Interviewer: The starting design is a nanobody against thioredoxin from the Terrabacteria group, with residues numbered sequentially along each chain.

Target: MINLTNENFNELISQGVVLVDFSASWCGPCRMLSPILEELSKDSTLKVIKVDVDLHNNLAQQYTIMSVPTLMLFKDGKTISQKSGFMSLEDLQSWIKSSI

Starting binder: QVQLVESGGGSVQAGGSLRLSCAASGNIRRFSYMGWFRQGPGKEREGVASIDISDGDAYYTDSVKGRFTISQDNAKNTIYLQMNSLKPEDTAMYFCAGGRKDENGSYSFRLADYWGRGTQVTVSS

Computed backbone of the complex, before any changes:
Amino acid sequence: MINLTNENFNELISQGVVLVDFSASWCGPCRMLSPILEELSKDSTLKVIKVDVDLHNNLAQQYTIMSVPTLMLFKDGKTISQKSGFMSLEDLQSWIKSSI
Amino acid sequence: QVQLVESGGGSVQAGGSLRLSCAASGNIRRFSYMGWFRQGPGKEREGVASIDISDGDAYYTDSVKGRFTISQDNAKNTIYLQMNSLKPEDTAMYFCAGGRKDENGSYSFRLADYWGRGTQVTVSS
């Protein structure tokens, strides 16, 4: 899993299937979701990126993120689905499969 | 209808301690969570700590873990932020906020239902 720092976000989402977690470290549900996303990221066909909204206010504004956690699924640079709140690994896997 | 009033800010030297209070004028059981946010000079507002009102579980941003403690006193409709081992980078206006979890359990971070006016914390080197 990539914890976004200085990487170019638009390059990271530009190709393939990318799951972005808009998160905050002070957020209880976000803390619960993080180990599940680490497990999900072991799938070599999926790129998982965590974006801290306090460190990346510009991205949170650009994508109109109003709550955390918010999961956004990209395919080849385009948003194809999003969900907010905690999800189990099984629910995440089902959601991603049904969306691509 | 609920007003939040912060107090306890001030000036302190690095390594010092301060305790912030946030008193609610109404029933805090309307909130699912309460928290502290801060805005430093030339920076955007960021979250510091949150507490789940129902069970008291506390969460912290990484830069304050081990130094800050959020707590609640439900009888007084008040939350606190104990700030120890203060650093110059902790200098900010500190805001108390309360909100509800949305239908999916997410926390609002831009538009908490209620915000206080803030209390200034200044940490000199």
């Amino acid at each position: 899993m990539i914890n976004l720092t200085n990487e170019n976000f638009n390059e990271l989402i530009s190709q393939g299937v990318v799951l972005v977690d808009f998160s905050a470290s002070w957020c209880g549900p976000c803390r619960m979701l993080s180990p599940i996303l680490e497990e999900l990221s072991k799938d070599s066909t999926l790129k998982v990126i965590k974006v801290d909204v306090d460190l990346h206010n510009n991205l949170a504004q650009q994508y109109t993120i109003m709550s955390v956690p918010t999961l956004m699924l990209f395919k080849d640079g385009k948003t194809i689905s999003q969900k907010s709140g905690f999800m189990s690994l099984e629910d995440l896997q089902s959601w991603i499969k049904s969306s691509i | 209808q609920v007003q939040l009033v912060e107090s306890g800010g001030g000036s302190v030297q690095a390594g010092g301690s301060l305790r912030l209070s946030c008193a609610a004028s109404g029933n805090i059981r309307r909130f699912s969570y309460m928290g502290w946010f801060r805005q430093g000079p030339g920076k955007e507002r960021e979250g510091v700590a949150s507490i789940d009102i129902s069970d008291g579980d506390a969460y912290y941003t990484d830069s304050v873990k081990g130094r800050f403690t959020i707590s609640q006193d439900n009888a007084k409709n008040t939350i606190y932020l104990q700030m120890n081992s203060l650093k110059p980078e902790d200098t900010a206006m500190y805001f108390c906020a309360g909100g509800r979890k949305d239908e999916n359990g997410s926390y609002s971070f831009r538009l908490a239902d209620y915000w206080g006016r803030g209390t200034q914390v200044t940490v000199s080197s």

How does it sit?

Designer: Every structure and outcome here is computed from models, not measured. The binder gathers around the target's W26, which meets framework F37, CDR2 residues S50 and Y59, and CDR3 residues Y107 and F109. CDR3 also runs along the target's I65 to P69 loop and reaches S84 and G85.

Interviewer: The first trial makes three CDR3 mutations: N104->D, G105->Y and F109->Y. What happens?

Designer: N104 hydrogen-bonds to target S84, G105 grazes P29, and F109 rests against W26, V53 and I65 through V68. Predicted binding is greatly improved, and this becomes the working design.

The pose shifts. Y109 takes over Y107's role, lying against target W26 through P29 with a backbone hydrogen bond to V68. Y107 now meets target M32 and bonds to F86's backbone, while binder Y33 reaches W26. D104 and Y105 make no steady contact. The new loop alignment probably explains the gain, though no single mutation can be credited.

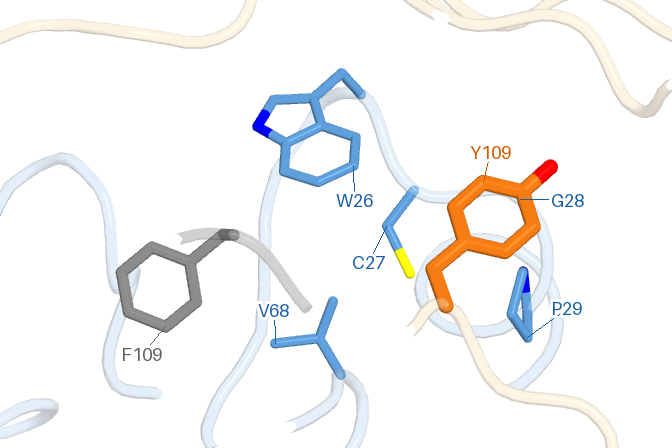
F109->Y beside target W26 to P29 and V68, with the old side chain gray, the new one orange and target residues blue. The close-ups each come from a single predicted structure, whose polar contacts are dashed; the text follows the consensus of the predictions, so the two can differ.

Interviewer: What about Y107->V with Y109->F?

Designer: Y107 covers target P29, M32 and F86, and Y109 covers W26 through P29. Predicted binding is sharply reduced. F109 returns to its original patch, and V107 takes the backbone bond to V68. Tyrosine's hydroxyl may discourage position 109 from settling in that greasy patch, but the smaller valine could matter too.

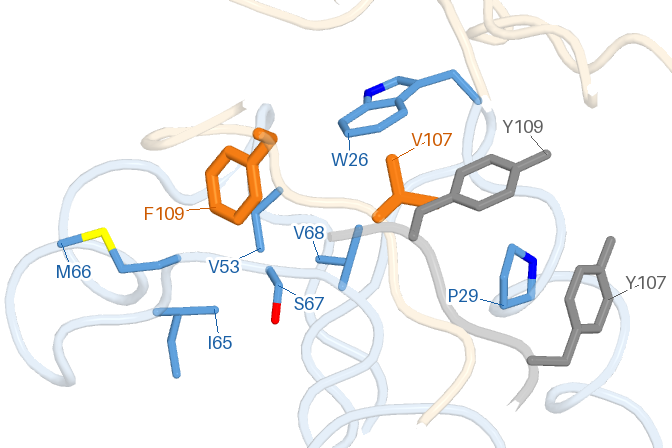
Y109->F and Y107->V with target W26, P29, V53 and I65 to V68.

Interviewer: And Y33->F, Y59->N and Y109->H?

Designer: All three tyrosines touch target W26, from CDR1, CDR2 and CDR3 respectively. Without them, predicted binding is greatly reduced, and no reliable pose emerges. Shrinking two of the side chains plausibly weakens the aromatic enclosure around the tryptophan.

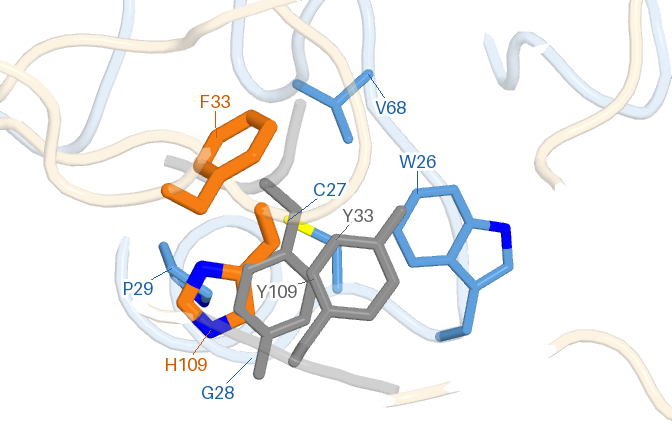
Y109->H and Y33->F near target W26 to P29 and V68.

Interviewer: Suppose the mutations are S106->L and R110->L.

Designer: S106 only brushes target S84 and G85, and R110 brushes M66 and S67. Still, predicted binding is heavily reduced, with the binder's placement uncertain. Such light contacts don't explain the loss.

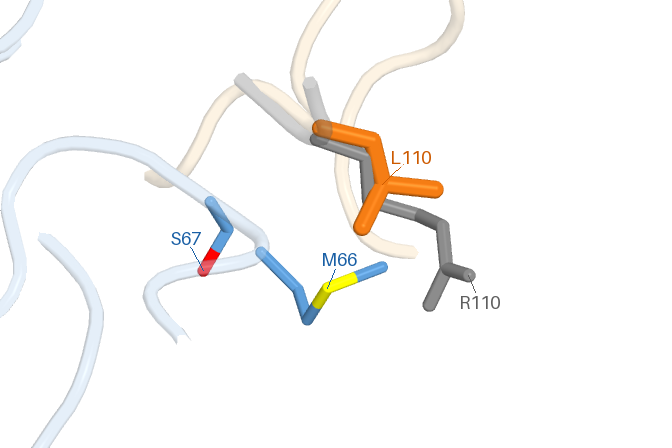
R110->L beside target M66 and S67.

Interviewer: How do Y107->I and S108->G fare?

Designer: Y107 lies on target P29, M32 and F86, while S108 skims P29, S67 through P69, and G85. Predicted binding is reduced. I107 keeps P29, F86 and the backbone bond but misses M32, and Y109 loses target G28. Isoleucine may lack the ring's reach, and glycine may loosen the loop.

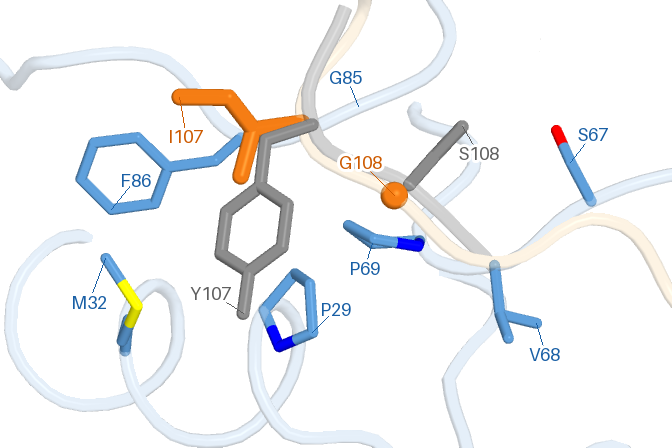
Y107->I and S108->G with target P29, M32, S67 to P69, G85 and F86.

Interviewer: What comes of Y33->A, Y107->V and S108->W?

Designer: Y33 leans on target W26, Y107 reaches M32 and F86, and S108 passes close to P69 and G85. This combination leaves predicted binding much reduced, without a dependable pose. It removes two contacting rings and adds a bulky one where space may be tight.

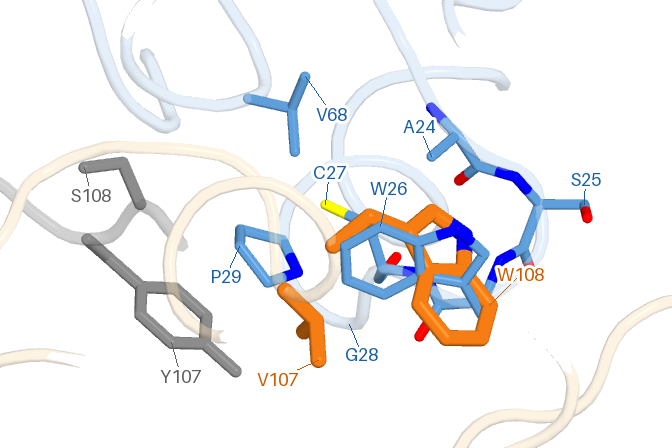
Y107->V and S108->W near target A24 to P29 and V68.

Interviewer: Take S106->N, S108->G and R110->Y.

Designer: The originals lightly touch the target around G85, P69 and M66, respectively. Predicted binding is greatly reduced. N106 gains contact with target G85 and Y110 with S67, but Y107 loses M32 and F86, and binder E46 loses target D54. The new contacts seem a poor trade for Y107's seating.

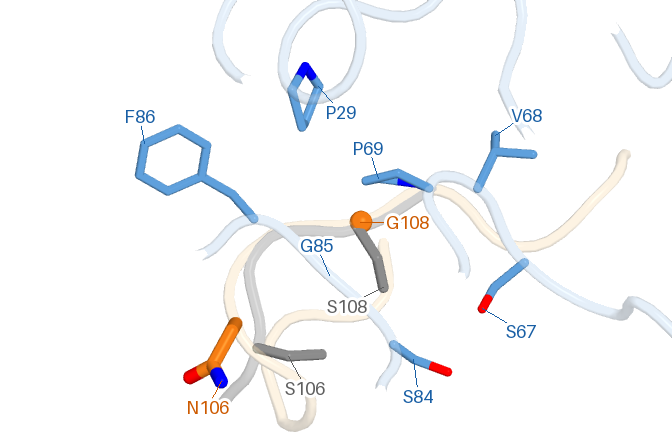
S106->N and S108->G with target P29, S67 to P69 and S84 to F86.

Interviewer: What if Y109->Q is paired with L111->S?

Designer: Y109 spans target W26 through P29. L111 nestles against M66 and V68 and forms a backbone hydrogen bond with M66. The result is greatly reduced predicted binding and no convincing pose. Both replacements are smaller and polar, probably a poor match for this largely nonpolar surface.

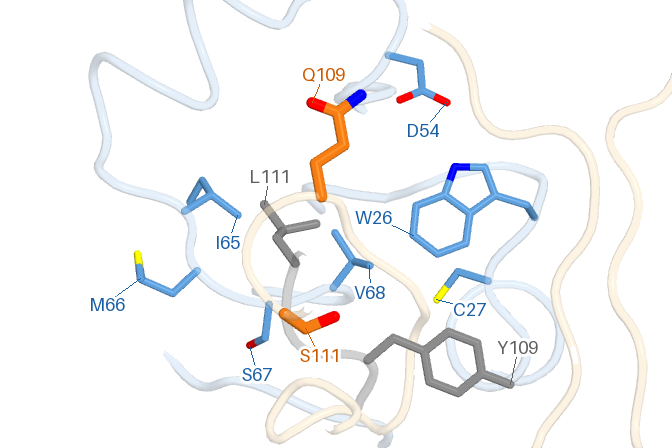
Y109->Q and L111->S near target W26, C27, D54 and I65 to V68.

Interviewer: And L111->S with Y59->W?

Designer: L111 sits on target M66 and V68, and Y59 on W26 and G28. Predicted binding is again much reduced, and the model cannot place the binder with confidence. Losing leucine is a shared suspect with the previous trial, although tryptophan might also crowd the site.

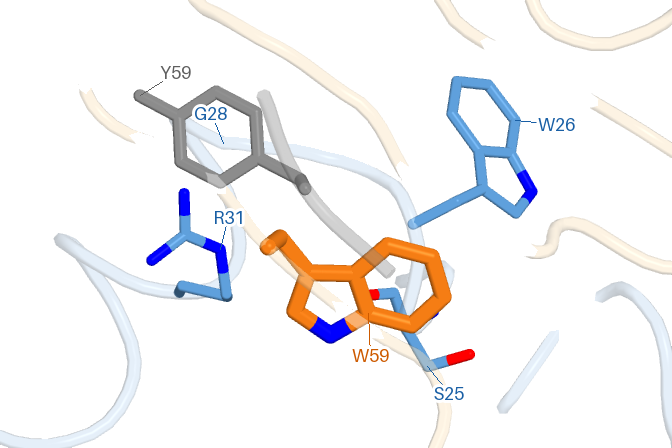
Y59->W near target S25, W26, G28 and R31.

Interviewer: What do R29->S in CDR1 and S54->R in CDR2 do?

Designer: Neither original residue has a steady contact with the target. Predicted binding is improved, so both mutations join the working design. S29 remains out of contact, and R54 just grazes target M32. That hardly explains the gain, and either mutation could be responsible.

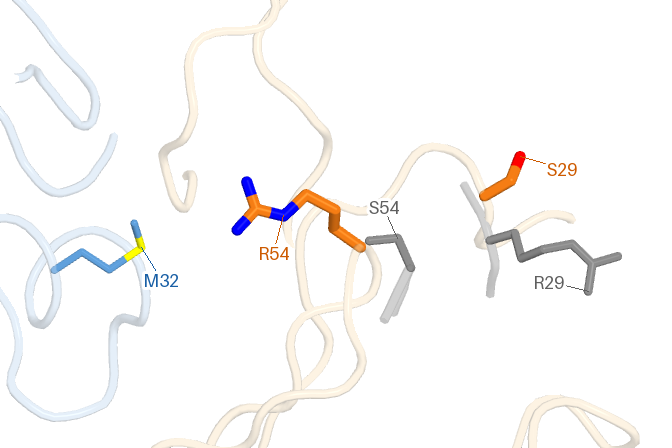
S54->R and R29->S, shown with target M32.

Interviewer: How about S108->R and R110->Y?

Designer: S108 skims target P29, S67 through P69, and G85, while R110 grazes M66 and S67. Here predicted binding is strongly reduced, with no trustworthy pose. Arginine may be too large where the loop runs close to the target, though the effect of Y110 cannot be separated out.

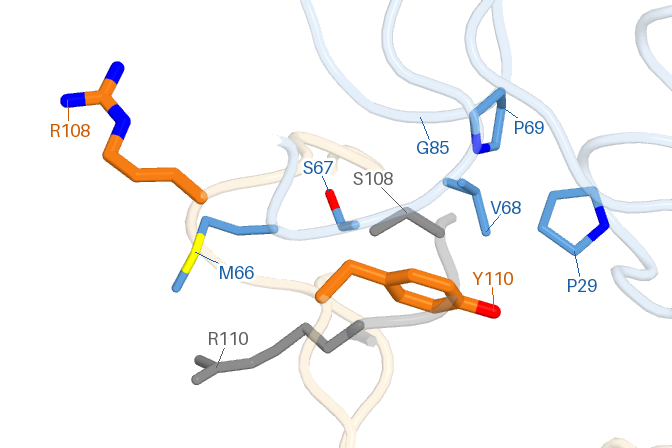
R110->Y and S108->R near target P29, M66 to P69 and G85.

Interviewer: What follows from S106->L with Y109->F?

Designer: S106 lightly meets target S84 and G85, and Y109 lies along W26 through P29. The pair greatly reduces predicted binding and leaves the pose unresolved. Phenylalanine may again favor the original loop alignment, but leucine at 106 also appeared in an earlier loss.

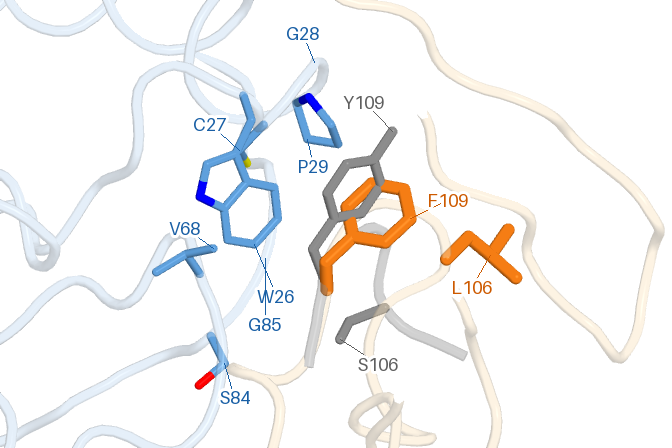
Y109->F and S106->L with target W26 to P29, V68, S84 and G85.

Interviewer: Consider Y33->L and R110->V.

Designer: Y33 presses on target W26, while R110 has marginal contact with M66 and S67. Predicted binding ends up far reduced, with no clear placement. Leucine may fit the tryptophan less well than tyrosine does, or valine may disturb CDR3's shape.

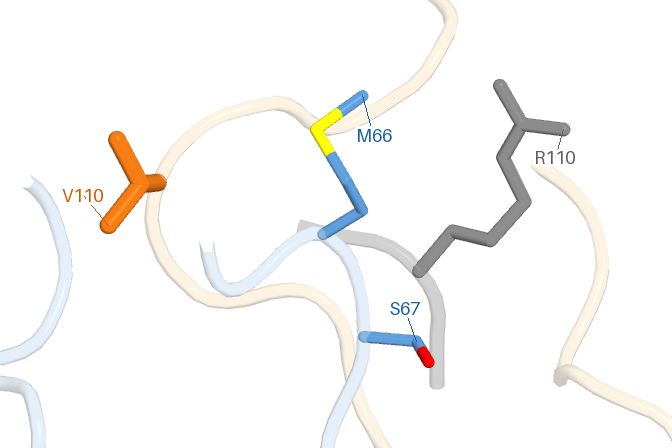
R110->V beside target M66 and S67.

Interviewer: What happens with Y109->I and L111->M?

Designer: Y109 has its backbone bond to target V68. L111 has one to M66 and, in the current working design, touches W26, I65, M66 and V68. Predicted binding is greatly reduced.

The pose shifts, and I109 takes the V53 and I65 through V68 patch along with the bond to M66. M111 loses steady contact, and Y107 abandons target M32 and F86 for W26 and C27. This resembles the starting alignment, suggesting that a purely hydrophobic residue at 109 can displace position 111.

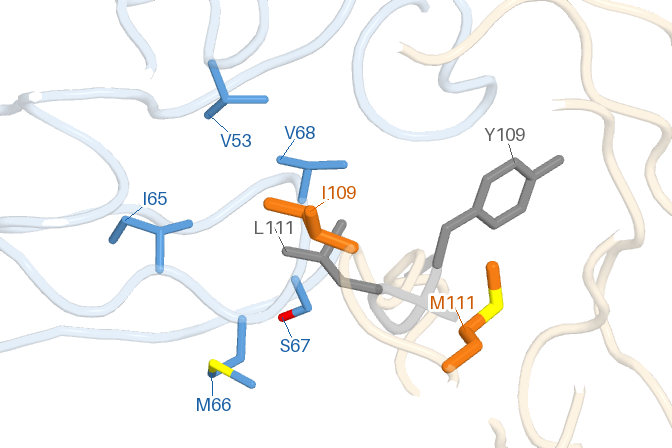
Y109->I and L111->M with target V53 and I65 to V68.

Interviewer: And S106->T, Y109->H and L111->E together?

Designer: S106 brushes target S84 and G85, Y109 covers W26 through P29, and L111 fills the patch by M66. Predicted binding is steeply reduced, and no firm pose appears. Burying glutamate's charge among nonpolar residues would be costly, which is one possible cause.

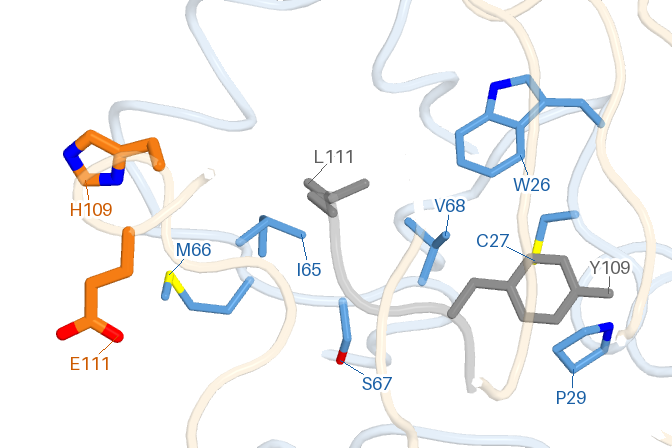
Y109->H and L111->E near target W26, C27, P29 and I65 to V68.

Interviewer: Where do Y109->Q and R110->M lead?

Designer: Y109 rests on target W26 through P29, and R110 skims M66 and S67. They lead to much reduced predicted binding and an uncertain pose. L111 is retained this time, so leucine alone evidently cannot offset these mutations.

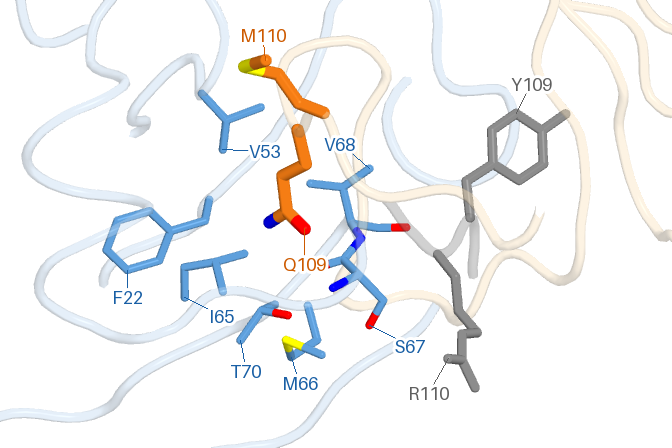
Y109->Q and R110->M near target F22, V53, I65 to V68 and T70.

Interviewer: What about Y59->S and Y109->M?

Designer: Both tyrosines touch target W26 and G28, and Y59 also reaches R31. With them replaced, predicted binding is greatly reduced and the pose is unreliable. Short serine and flexible methionine probably cannot reproduce those broad, flat contacts.

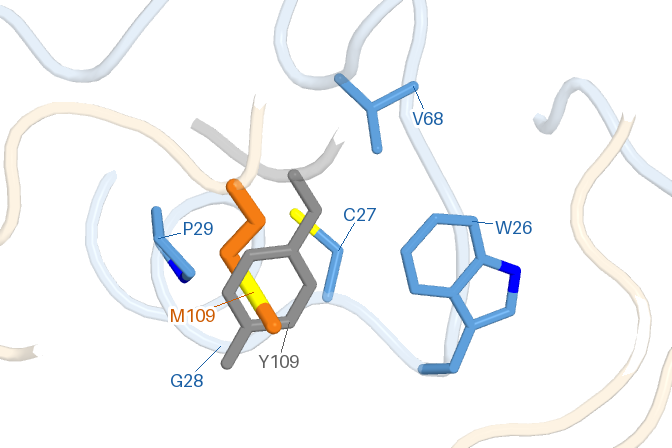
Y109->M beside target W26 to P29 and V68.

Interviewer: And Y107->F with Y109->H?

Designer: The two tyrosines flank target P29, with Y107 toward F86 and Y109 toward W26. Predicted binding is greatly reduced, and no credible pose results. Both positions keep a ring, so aromatic character alone seems insufficient. Histidine's smaller, more polar ring or the missing hydroxyl at 107 could be responsible.

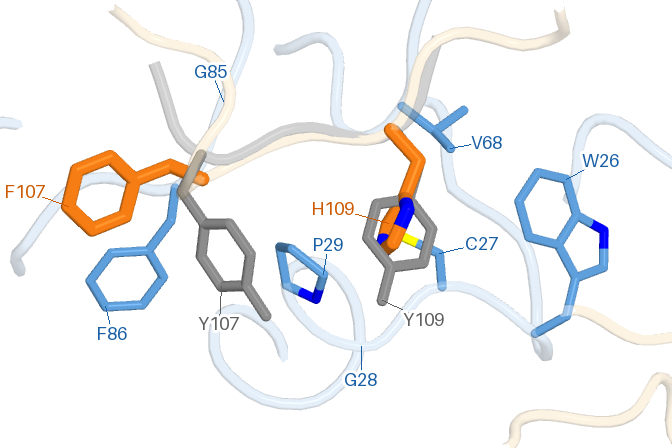
Y109->H and Y107->F with target W26 to P29, V68, G85 and F86.

Interviewer: Which design is best overall?

Designer: The working design carrying R29->S, S54->R, N104->D, G105->Y and F109->Y. Its predicted binding is greatly improved over the start, and its interface is modeled with confidence.

Final binder: QVQLVESGGGSVQAGGSLRLSCAASGNISRFSYMGWFRQGPGKEREGVASIDIRDGDAYYTDSVKGRFTISQDNAKNTIYLQMNSLKPEDTAMYFCAGGRKDEDYSYSYRLADYWGRGTQVTVSS

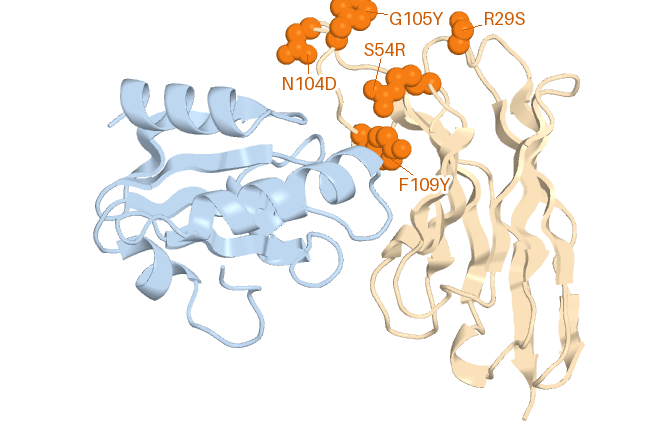
The whole final complex, with the target pale blue, the binder pale orange and side chains that differ from the start as orange spheres.

Interviewer: So what does this target want from a binder?

Designer: The predictions favor an aromatic enclosure for target W26, supplied by binder Y33, F37, Y59 and Y109. They also favor a CDR3 alignment with three backbone hydrogen bonds: binder 107 to target F86, 109 to V68, and 111 to M66. The preferred side chains are tyrosine at 107 to reach M32, tyrosine at 109 along W26 through P29, and leucine at 111 for the nonpolar patch. Small serines at 106 and 108 and arginine at 110 are best retained, despite their light contacts.

They disfavor shrinking those tyrosines, adding bulk at 108, making 111 polar, or giving 109 a purely hydrophobic side chain that can pull the loop back. Since every trial combines mutations, each single-position preference remains an inference.